Scientist: The target is an XRE family transcriptional regulator from Betaproteobacteria: MHNIIFGRTLRNLRLQRKLSQEKLAFEAELDRTCISLLELGYRSPKLDTLVALSRGLNMSASEFFLAIATGIESTLSKYQK

The starting antibody Fv, numbered sequentially along each chain, is: VH: DVQLKQSGPGLVQPSQSLSITCTVSGFSLSKSSIHWVRQSPGKGLEWLGVIFSDGDTEYNAAFISRLTISKDNSKSQVFFKMNSLQANDTGIYYCGRDGGSRYEAYWGQGTSVTVSS VL: DIQMTQTTSSLSASLGDRVTISCRASQDIDDNLNWYQQKPDGTVKLLIYYTSKLLSGVPSRFSGSGSGTDYSLTISNLEQEDIATYFCQQTFDLPFTFGGGTKLEIK

Computed backbone of the complex, before any changes:
């Protein structure tokens, strides 16, 4: 569940920056399959992976972590009413 | 030069285990994912699983009960072990590095595996 | 599992021809489609990922297209070295399934 929300957030941030999965993988020093399966929600990212992704997205770690938290909060807000 | 060299037995008895070692050179396993695929007369090409740069794995659900992929980054080796082989597991088994516009995809030479009855 | 179908199992063409190989998915795969080349000696090479993105070192005479469920690999100006079997693979959802292959031969 949280992996799906993370994957959606990652995909949206990547597309906002006009990055292909390959380009993001290159900039983050990850492989494209890693990006693909993260976006599909199959994997829980490790902390080192999150930091690498923030660099690849040209975001500070705090900006990236806030985007993740916002995606989670948006989902929880949906269920509060 | 990027290379993936595969070793392991070519002839396996039914119900035995298959072990293949994929030794890589020219790149780092700490920065690359390695996929495993087999080709068989009855099933064609099948994706079996992947080991990521961080050591996490994902498996084809059809094989997850009997397949383990692991690695040793310091030895530049990826290990494939599949248990309980039967005749329909006969085929050619490949390891391959994931690729993109900056990194060429490279595949091992293949390991021909025959499961004799 | 997502089924990948290559209805043409074998194809013959002349040097210099333009050849198109088709691949159909059992559901929309959102352009998550790879093309592989397997030479007669058994070596396998990824040519194209994400429908149309050529891998580094792949000749520009190879191109990919398609969307939804229907995808194609095109080889323009066919050369002797292009004798191979070509496979599509979807990378939309696990397991990453392959088509049955299309064997390309030179007349």
């Amino acid at each position: 569940m949280h992996n799906i929300i993370f994957g959606r957030t990652l995909r949206n941030l990547r597309l906002q920056r006009k990055l292909s999965q390959e380009k993001l993988a290159f900039e983050a020093e990850l492989d494209r399959t890693c990006i693909s399966l993260l976006e599909l929600g199959y994997r829980s990212p490790k902390l080192d992976t999150l930091v690498a992704l923030s660099r690849g997205l040209n975001m500070s770690a705090s900006e990236f972590f806030l985007a993740i938290a916002t995606g989670i909060e948006s989902t929880l807000s949906k269920y509060q009413k | 030069d990027v290379q993936l060299k595969q070793s392991g037995p070519g002839l396996v008895q039914p119900s035995q285990s298959l072990s293949i070692t994929c030794t890589v050179s020219g790149f780092s396993l700490s920065k690359s994912s390695i996929h495993w695929v087999r080709q068989s007369p009855g099933k064609g090409l099948e994706w079996l699983g992947v080991i990521f740069s961080d050591g996490d794995t994902e498996y084809n659900a059809a094989f997850i009960s009997r397949l383990t992929i692991s690695k040793d980054n310091s030895k530049s080796q990826v290990f494939f072990k599949m248990n309980s082989l039967q005749a329909n597991d006969t085929g050619i088994y490949y390891c391959g590095r994931d690729g993109g516009s900056r990194y060429e995809a490279y595949w091992g030479q293949g390991t021909s595996v025959t499961v004799s009855s | 599992d997502i089924q990948m179908t290559q209805t043409t199992s074998s194809l013959s063409a002349s040097l210099g021809d333009r050849v198109t190989i088709s691949c159909r998915a059992s559901q929309d795969i959102d352009d998550n489609l790879n093309w592989y080349q397997q030479k007669p000696d058994g070596t396998v090479k990824l040519l194209i990922y994400y429908t149309s993105k050529l891998l580094s070192g792949v000749p520009s005479r190879f191109s990919g297209s398609g969307s939804g469920t229907d995808y194609s690999l095109t080889i323009s100006n066919l050369e002797q070295e292009d004798i191979a079997t070509y496979f599509c693979q979807q990378t939309f959802d696990l397991p990453f399934t392959f088509g049955g292959g299309t064997k390309l031969e030179i007349k």

Colleague: All structures and binding effects here are predicted from modelled interfaces, not measured.

Scientist: Would VH Phe52 to Trp with VL Asp30 to Trp hurt the binder's grip?

Colleague: Yes, predicted binding weakens sharply. Phe52 packs against target Thr33, Leu37 and Arg43, while VL Asp30 has no steady partner. The candidate has no reliable pose, so neither mutation can be singled out.

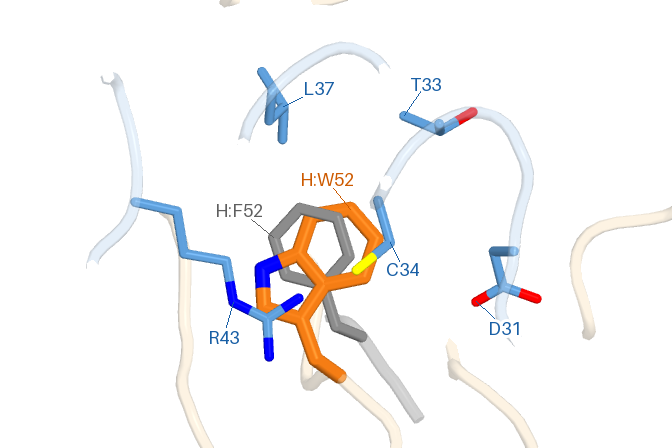
VH Phe52 (gray) to Trp (orange), with target Thr33, Leu37 and Arg43 (blue). Dashes in these pictures mark polar contacts in a single prediction; the discussion ignores those that don't recur across predictions.

Scientist: Should I expect VH Ser101 to Tyr with VL Phe96 to Met to boost binding?

Colleague: No, expect a steep decline. Ser101's backbone hydrogen-bonds to target Glu22, and Phe96 rests on target Leu37. Placement becomes uncertain, perhaps through added bulk or the lost ring.

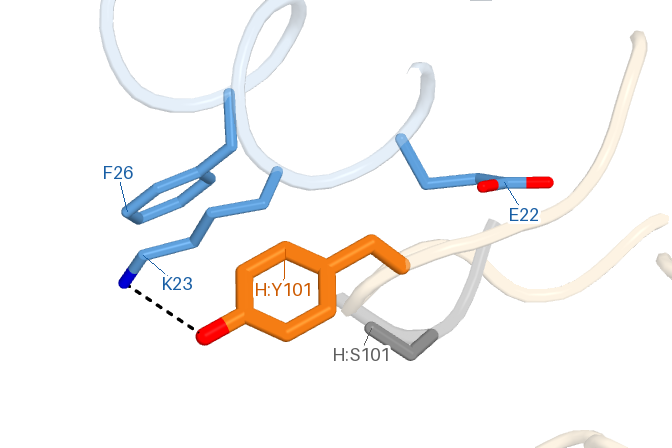
VH Ser101 to Tyr, with target Glu22 and Phe26.

Scientist: Is complex formation favoured by VH Lys31 to Glu with VH Arg102 to Tyr?

Colleague: Strongly disfavoured, in the prediction. Lys31 has no steady contact and Arg102 only grazes target Glu22 and Phe26, so contacts explain little. Losing positive charge near an acidic surface may be why no convincing pose emerges.

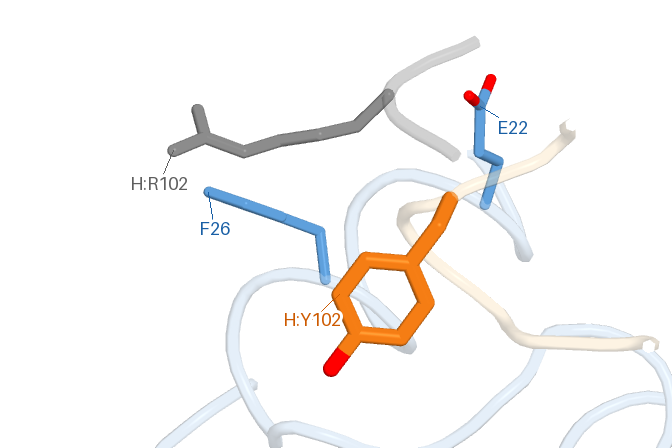
VH Arg102 to Tyr on the template's pose, with target Glu22 and Phe26.

Scientist: True or false: VL Phe92 to Ile with VL Phe96 to Val strengthens binding.

Colleague: False; predicted binding is much weaker. Phe92 only brushes target Leu40, but Phe96 packs on target Leu37, which valine may be too short to reach. The docking is unreliable.

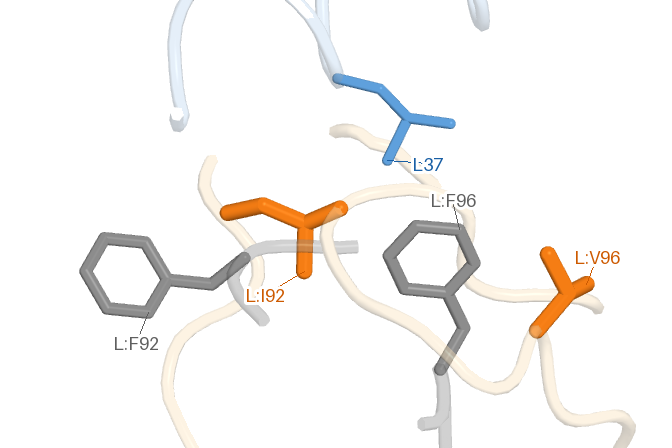
VL Phe92 to Ile and Phe96 to Val, with target Leu37.

Scientist: What happens with VH Tyr103 to Pro and VL Phe96 to Val?

Colleague: Predicted binding drops heavily, with no settled pose. Phe96's ring is gone again. Tyr103 has no steady target contact, but proline could distort its loop.

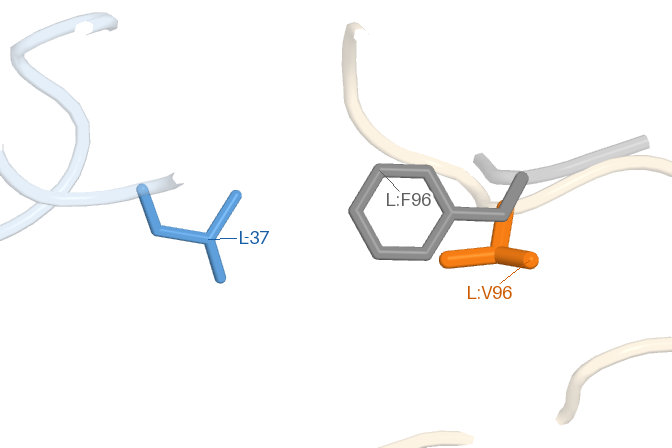
VL Phe96 to Val on the template's pose, with target Leu37.

Scientist: Would VH Asp56 to Asn, VH Ser101 to Asp and VL Asp93 to Ile hurt?

Colleague: Yes, severely, by prediction. Asn cannot keep Asp56's salt bridges to target Arg43 and Lys46, Asp101 brings negative charge near target Glu22, and Ile cannot replace Asp93's hydrogen bond to target Tyr42. Any could explain the uncertain docking.

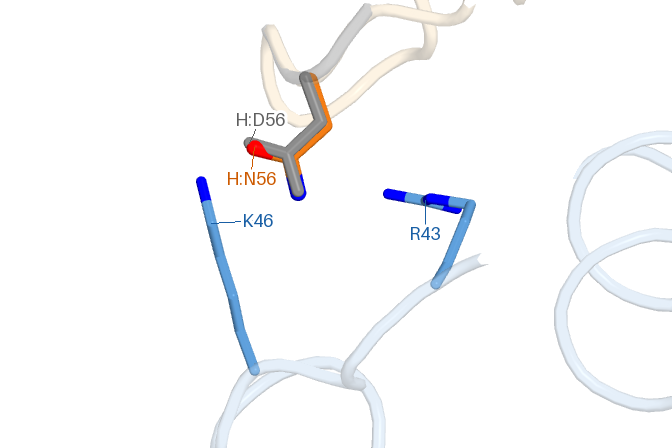
VH Asp56 to Asn on the template's pose, with target Arg43 and Lys46.

Scientist: Should VH Phe52 to Ile with VL Tyr49 to Leu boost binding?

Colleague: No, expect little change. Ile52 packs only on target Arg43, and Leu49 touches target Glu22 without the hydrogen bond. Perhaps compensating, VH Ser53 gains a hydrogen bond to target Asp31, while target Lys46's salt bridge shifts from VH Asp56 to Asp54. The template stays.

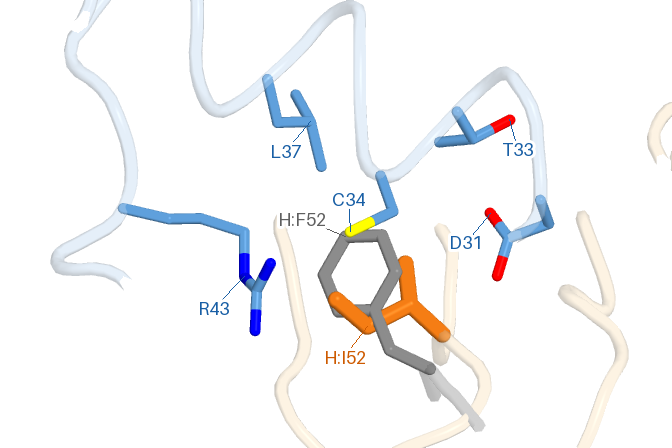
VH Phe52 to Ile, with target Thr33, Leu37 and Arg43.

Scientist: Do VH Ser33 to Arg and VL Phe96 to Leu favour the complex?

Colleague: They are predicted to disfavour it greatly, leaving no dependable pose. Ser33 hydrogen-bonds to target Asp31 through backbone and side chain. Arginine suits that charge but may not fit, and Phe96's ring is also lost.

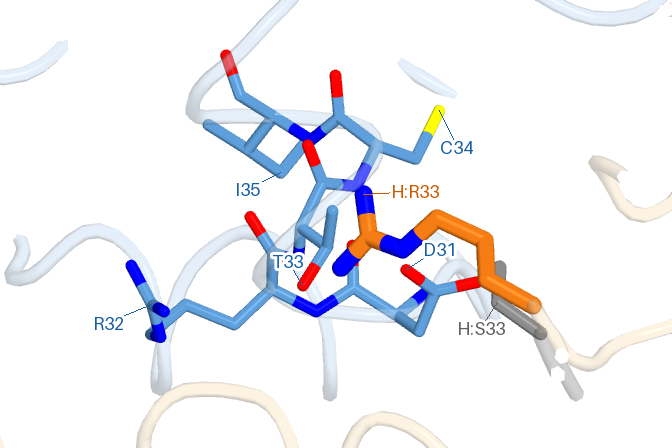
VH Ser33 to Arg on the template's pose, with target Asp31 and Thr33.

Scientist: True or false: VH Lys31 to Ser, Phe52 to Trp and Asp98 to Glu strengthen binding.

Colleague: True, predicted binding improves, and this becomes the template. Asp98 merely sat near the like-charged target Asp31. The longer Glu98 still does, but also packs there and hydrogen-bonds to target Thr33's backbone and side chain. Trp52 covers target Cys34, Leu37 and Arg43, while Ser31 has no steady contact. VH Arg102 gains a salt bridge to target Asp31. Credit cannot be divided, but tryptophan evidently can fit at 52.

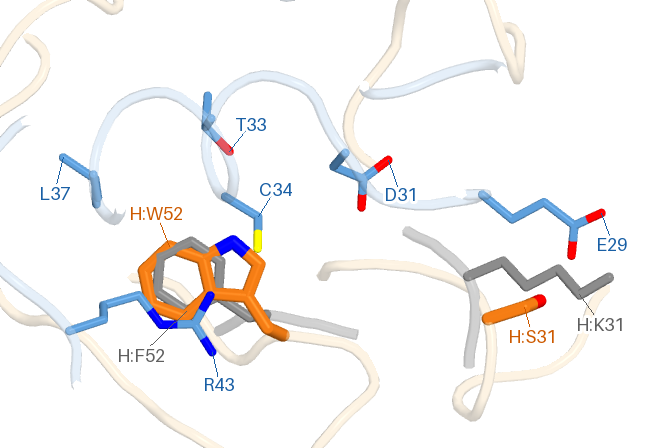
VH Phe52 to Trp and Lys31 to Ser, with target Asp31, Cys34, Leu37 and Arg43.

Scientist: Suppose I introduce VH Ser33 to Arg, His35 to Tyr and Glu98 to Met?

Colleague: Predicted binding plunges, and the pose is unresolved. Methionine gives up Glu98's hydrogen bonds to target Thr33. Larger residues replacing Ser33, bonded to target Asp31, and His35, grazing target Thr33, may crowd that patch.

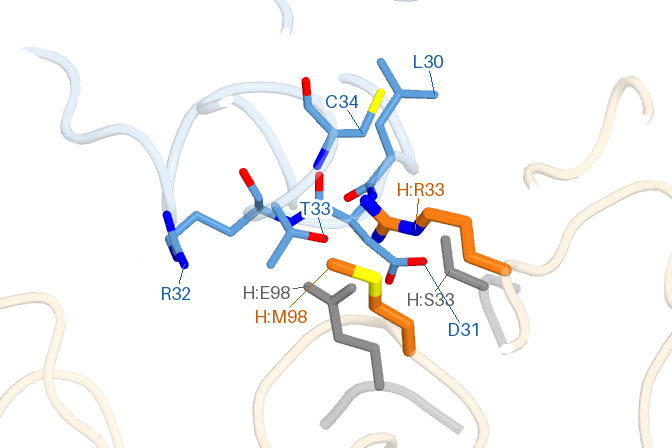
VH Ser33 to Arg and Glu98 to Met on the template's pose, with target Asp31 and Thr33.

Scientist: Would VH Trp52 to Ala with VL Phe96 to Tyr loosen the grip?

Colleague: Yes, predicted binding weakens. Ala52 hardly reaches target Arg43, and Tyr96 trades packing on target Thr33 and Leu37 for a hydrogen bond to target Ser36. VH His35 gains one to target Thr33, but polar gains probably cannot repay uncovering the leucine.

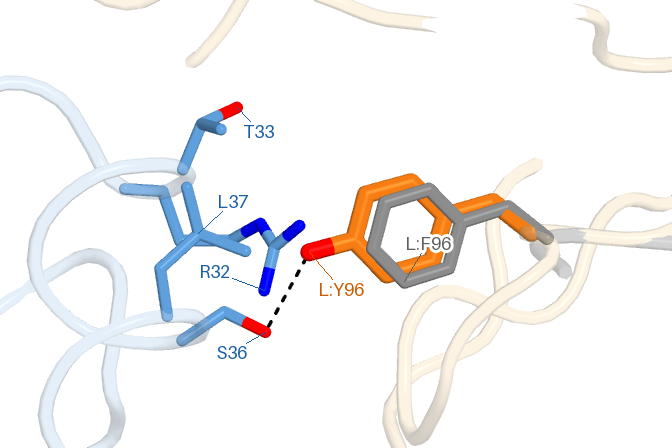
VL Phe96 to Tyr, the template laid onto the new pose, with target Ser36 and Leu37.

Scientist: Should I expect a boost from VH Asp54 to Glu, VH Gly100 to Glu and VL Tyr49 to Phe?

Colleague: No, expect a decline. Glu54 keeps its contacts with target Arg43 and Lys46 and adds a hydrogen bond to target Thr49. Glu100 gains a salt bridge to target Arg32, and Phe49 still packs on target Glu22. The contacts don't explain the loss.

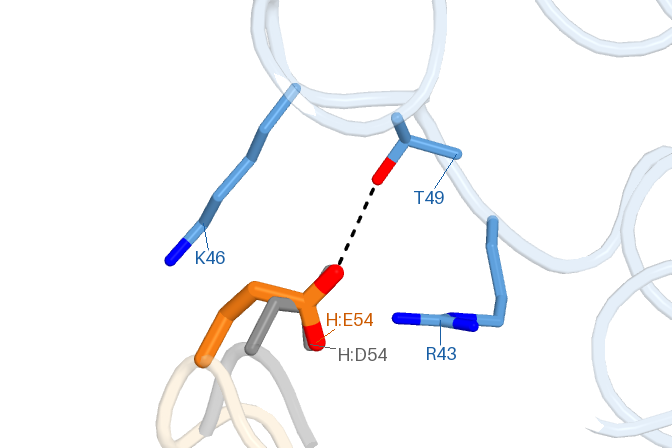
VH Asp54 to Glu, with target Arg43, Lys46 and Thr49.

Scientist: Is the complex favoured by VH Ser33 to Arg, VL Thr91 to Gly and VL Asp93 to Thr?

Colleague: Heavily disfavoured, the prediction says, with no trustworthy pose. These mutations may disturb hydrogen bonds to target Asp31, Arg32 and Tyr42, respectively. Arg33 is a recurring suspect, though never tested alone.

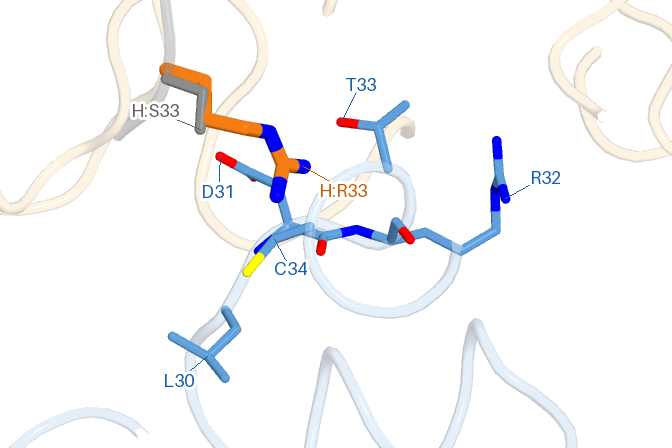
VH Ser33 to Arg on the template's pose, with target Asp31 and Arg32.

Scientist: True or false: VH Asp56 to Gln with VH Glu98 to Thr strengthens binding.

Colleague: False; predicted binding falls steeply and docking is doubtful. Neutral glutamine cannot form salt bridges with target Arg43 and Lys46, and threonine is probably too short for Glu98's bonds to target Thr33.

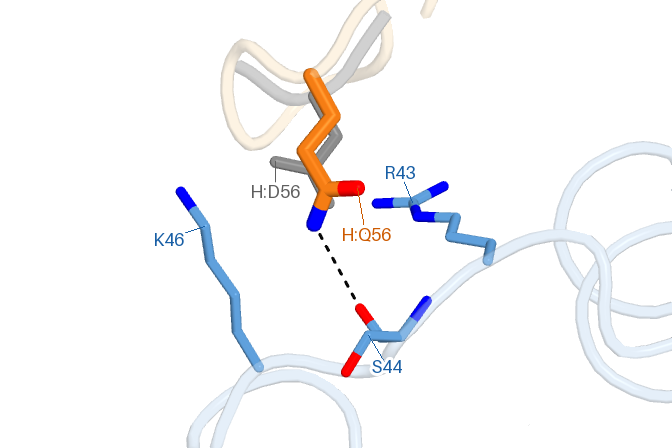
VH Asp56 to Gln, with target Arg43 and Lys46.

Scientist: What if I introduce VL Asn32 to Tyr and VL Thr91 to Tyr?

Colleague: Predicted binding decreases greatly, with no clear placement. Both original residues hydrogen-bond to target Arg32, and two large rings may leave it no room.

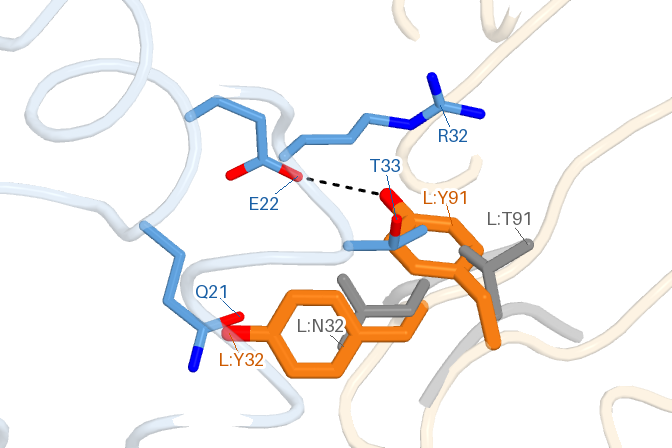
VL Asn32 to Tyr and Thr91 to Tyr, with target Arg32 and Thr33.

Scientist: Would VH Glu58 to Ser with VL Leu55 to Gln hurt binding?

Colleague: No, they are predicted to improve it, giving a new template. Position 58 only skims target Leu37 and Arg43 either way, VL 55 has no steady contact, and VH Asp56 loses its bridge to target Lys46. Contacts offer no explanation, though removing an unpaired charge beside a leucine could help.

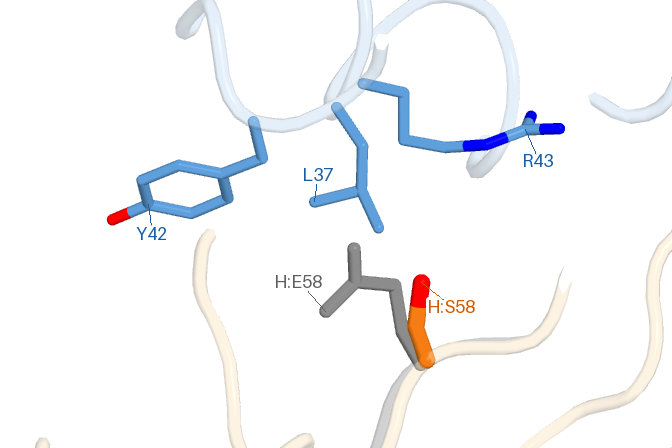
VH Glu58 to Ser, with target Leu37, Tyr42 and Arg43.

Scientist: Should VH Ser101 to Lys with VL Ser52 to Asp boost binding?

Colleague: No, expect about the same, so the template stands. Lys101 packs on target Glu22 and Phe26, but bonds to that glutamate through its backbone, without a salt bridge. VL 52 has no steady contact before or after.

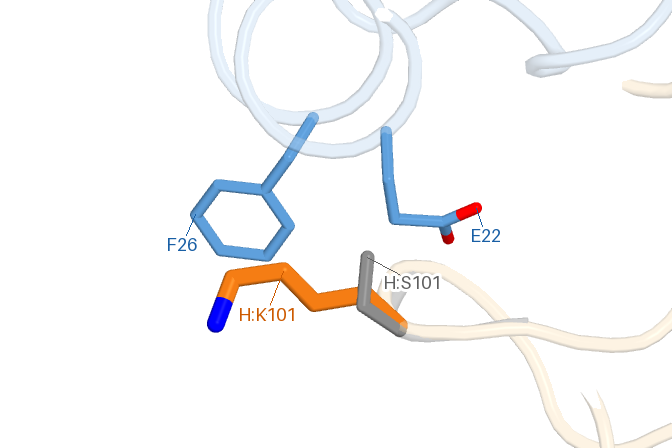
VH Ser101 to Lys, with target Glu22 and Phe26.

Scientist: Do VH Ser33 to Gly and VL Phe92 to Met favour the complex?

Colleague: Yes, it is predicted to be favoured, and both carry forward. Gly33 keeps the backbone hydrogen bond to target Asp31, so the hydroxyl seems dispensable. Met92 keeps the backbone bond to target Ser36, and VH Ser101 gains packing on target Glu22. Less bulk may allow closer seating, but neither mutation is isolated.

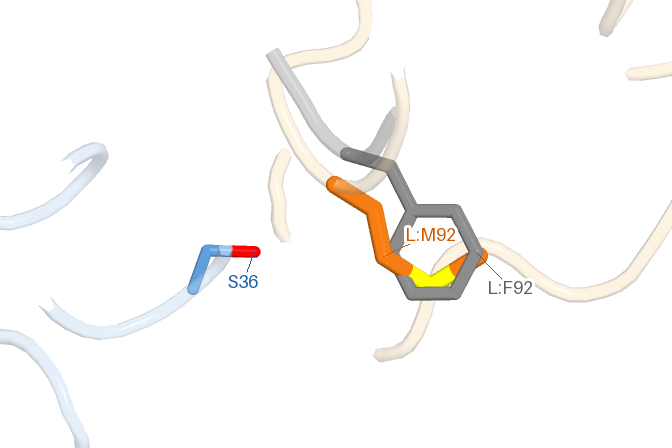
VL Phe92 to Met, with target Ser36.

Scientist: Which candidate is best overall?

Colleague: That last one, predicted to bind far better than the start, with a moderately confident interface. It carries VH Ser31, Gly33, Trp52, Ser58 and Glu98, plus VL Gln55 and Met92: VH: DVQLKQSGPGLVQPSQSLSITCTVSGFSLSSSGIHWVRQSPGKGLEWLGVIWSDGDTSYNAAFISRLTISKDNSKSQVFFKMNSLQANDTGIYYCGREGGSRYEAYWGQGTSVTVSS VL: DIQMTQTTSSLSASLGDRVTISCRASQDIDDNLNWYQQKPDGTVKLLIYYTSKLQSGVPSRFSGSGSGTDYSLTISNLEQEDIATYFCQQTMDLPFTFGGGTKLEIK

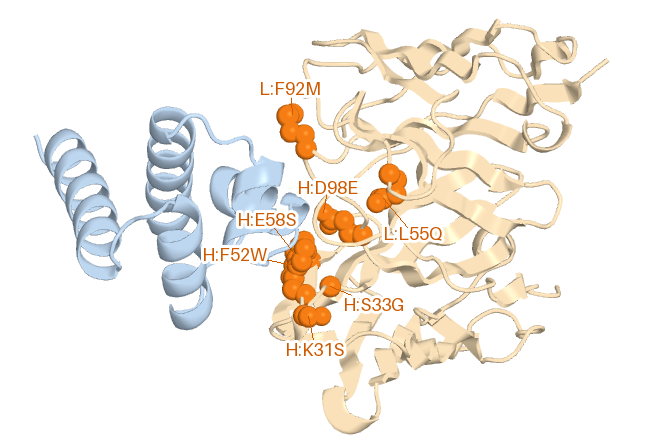
The final complex, target pale blue and binder pale orange, with changed side chains as orange spheres.

Scientist: What does this target want from a binder?

Colleague: The predictions favour aromatic cover over target Thr33 and Leu37, from VH Trp52 and VL Phe96, with acidic VH Asp54 and Asp56 facing target Arg43. Around target Asp31 and Thr33, they favour a tiny residue at VH 33, glutamate's reach at VH 98 and arginine's charge at VH 102. Compact polar residues serve elsewhere: VL Asn32 and Thr91 for target Arg32, VL Asp93 for target Tyr42, and VH Ser101 for target Glu22, where lysine is also tolerated.

Since mutations always came in groups, the cautions are inferences. Avoid arginine at VH 33, replacing VL Phe96, neutralising VH Asp56 or Glu98, and crowding target Arg32. An extra hydrogen bond or salt bridge does not guarantee better predicted binding.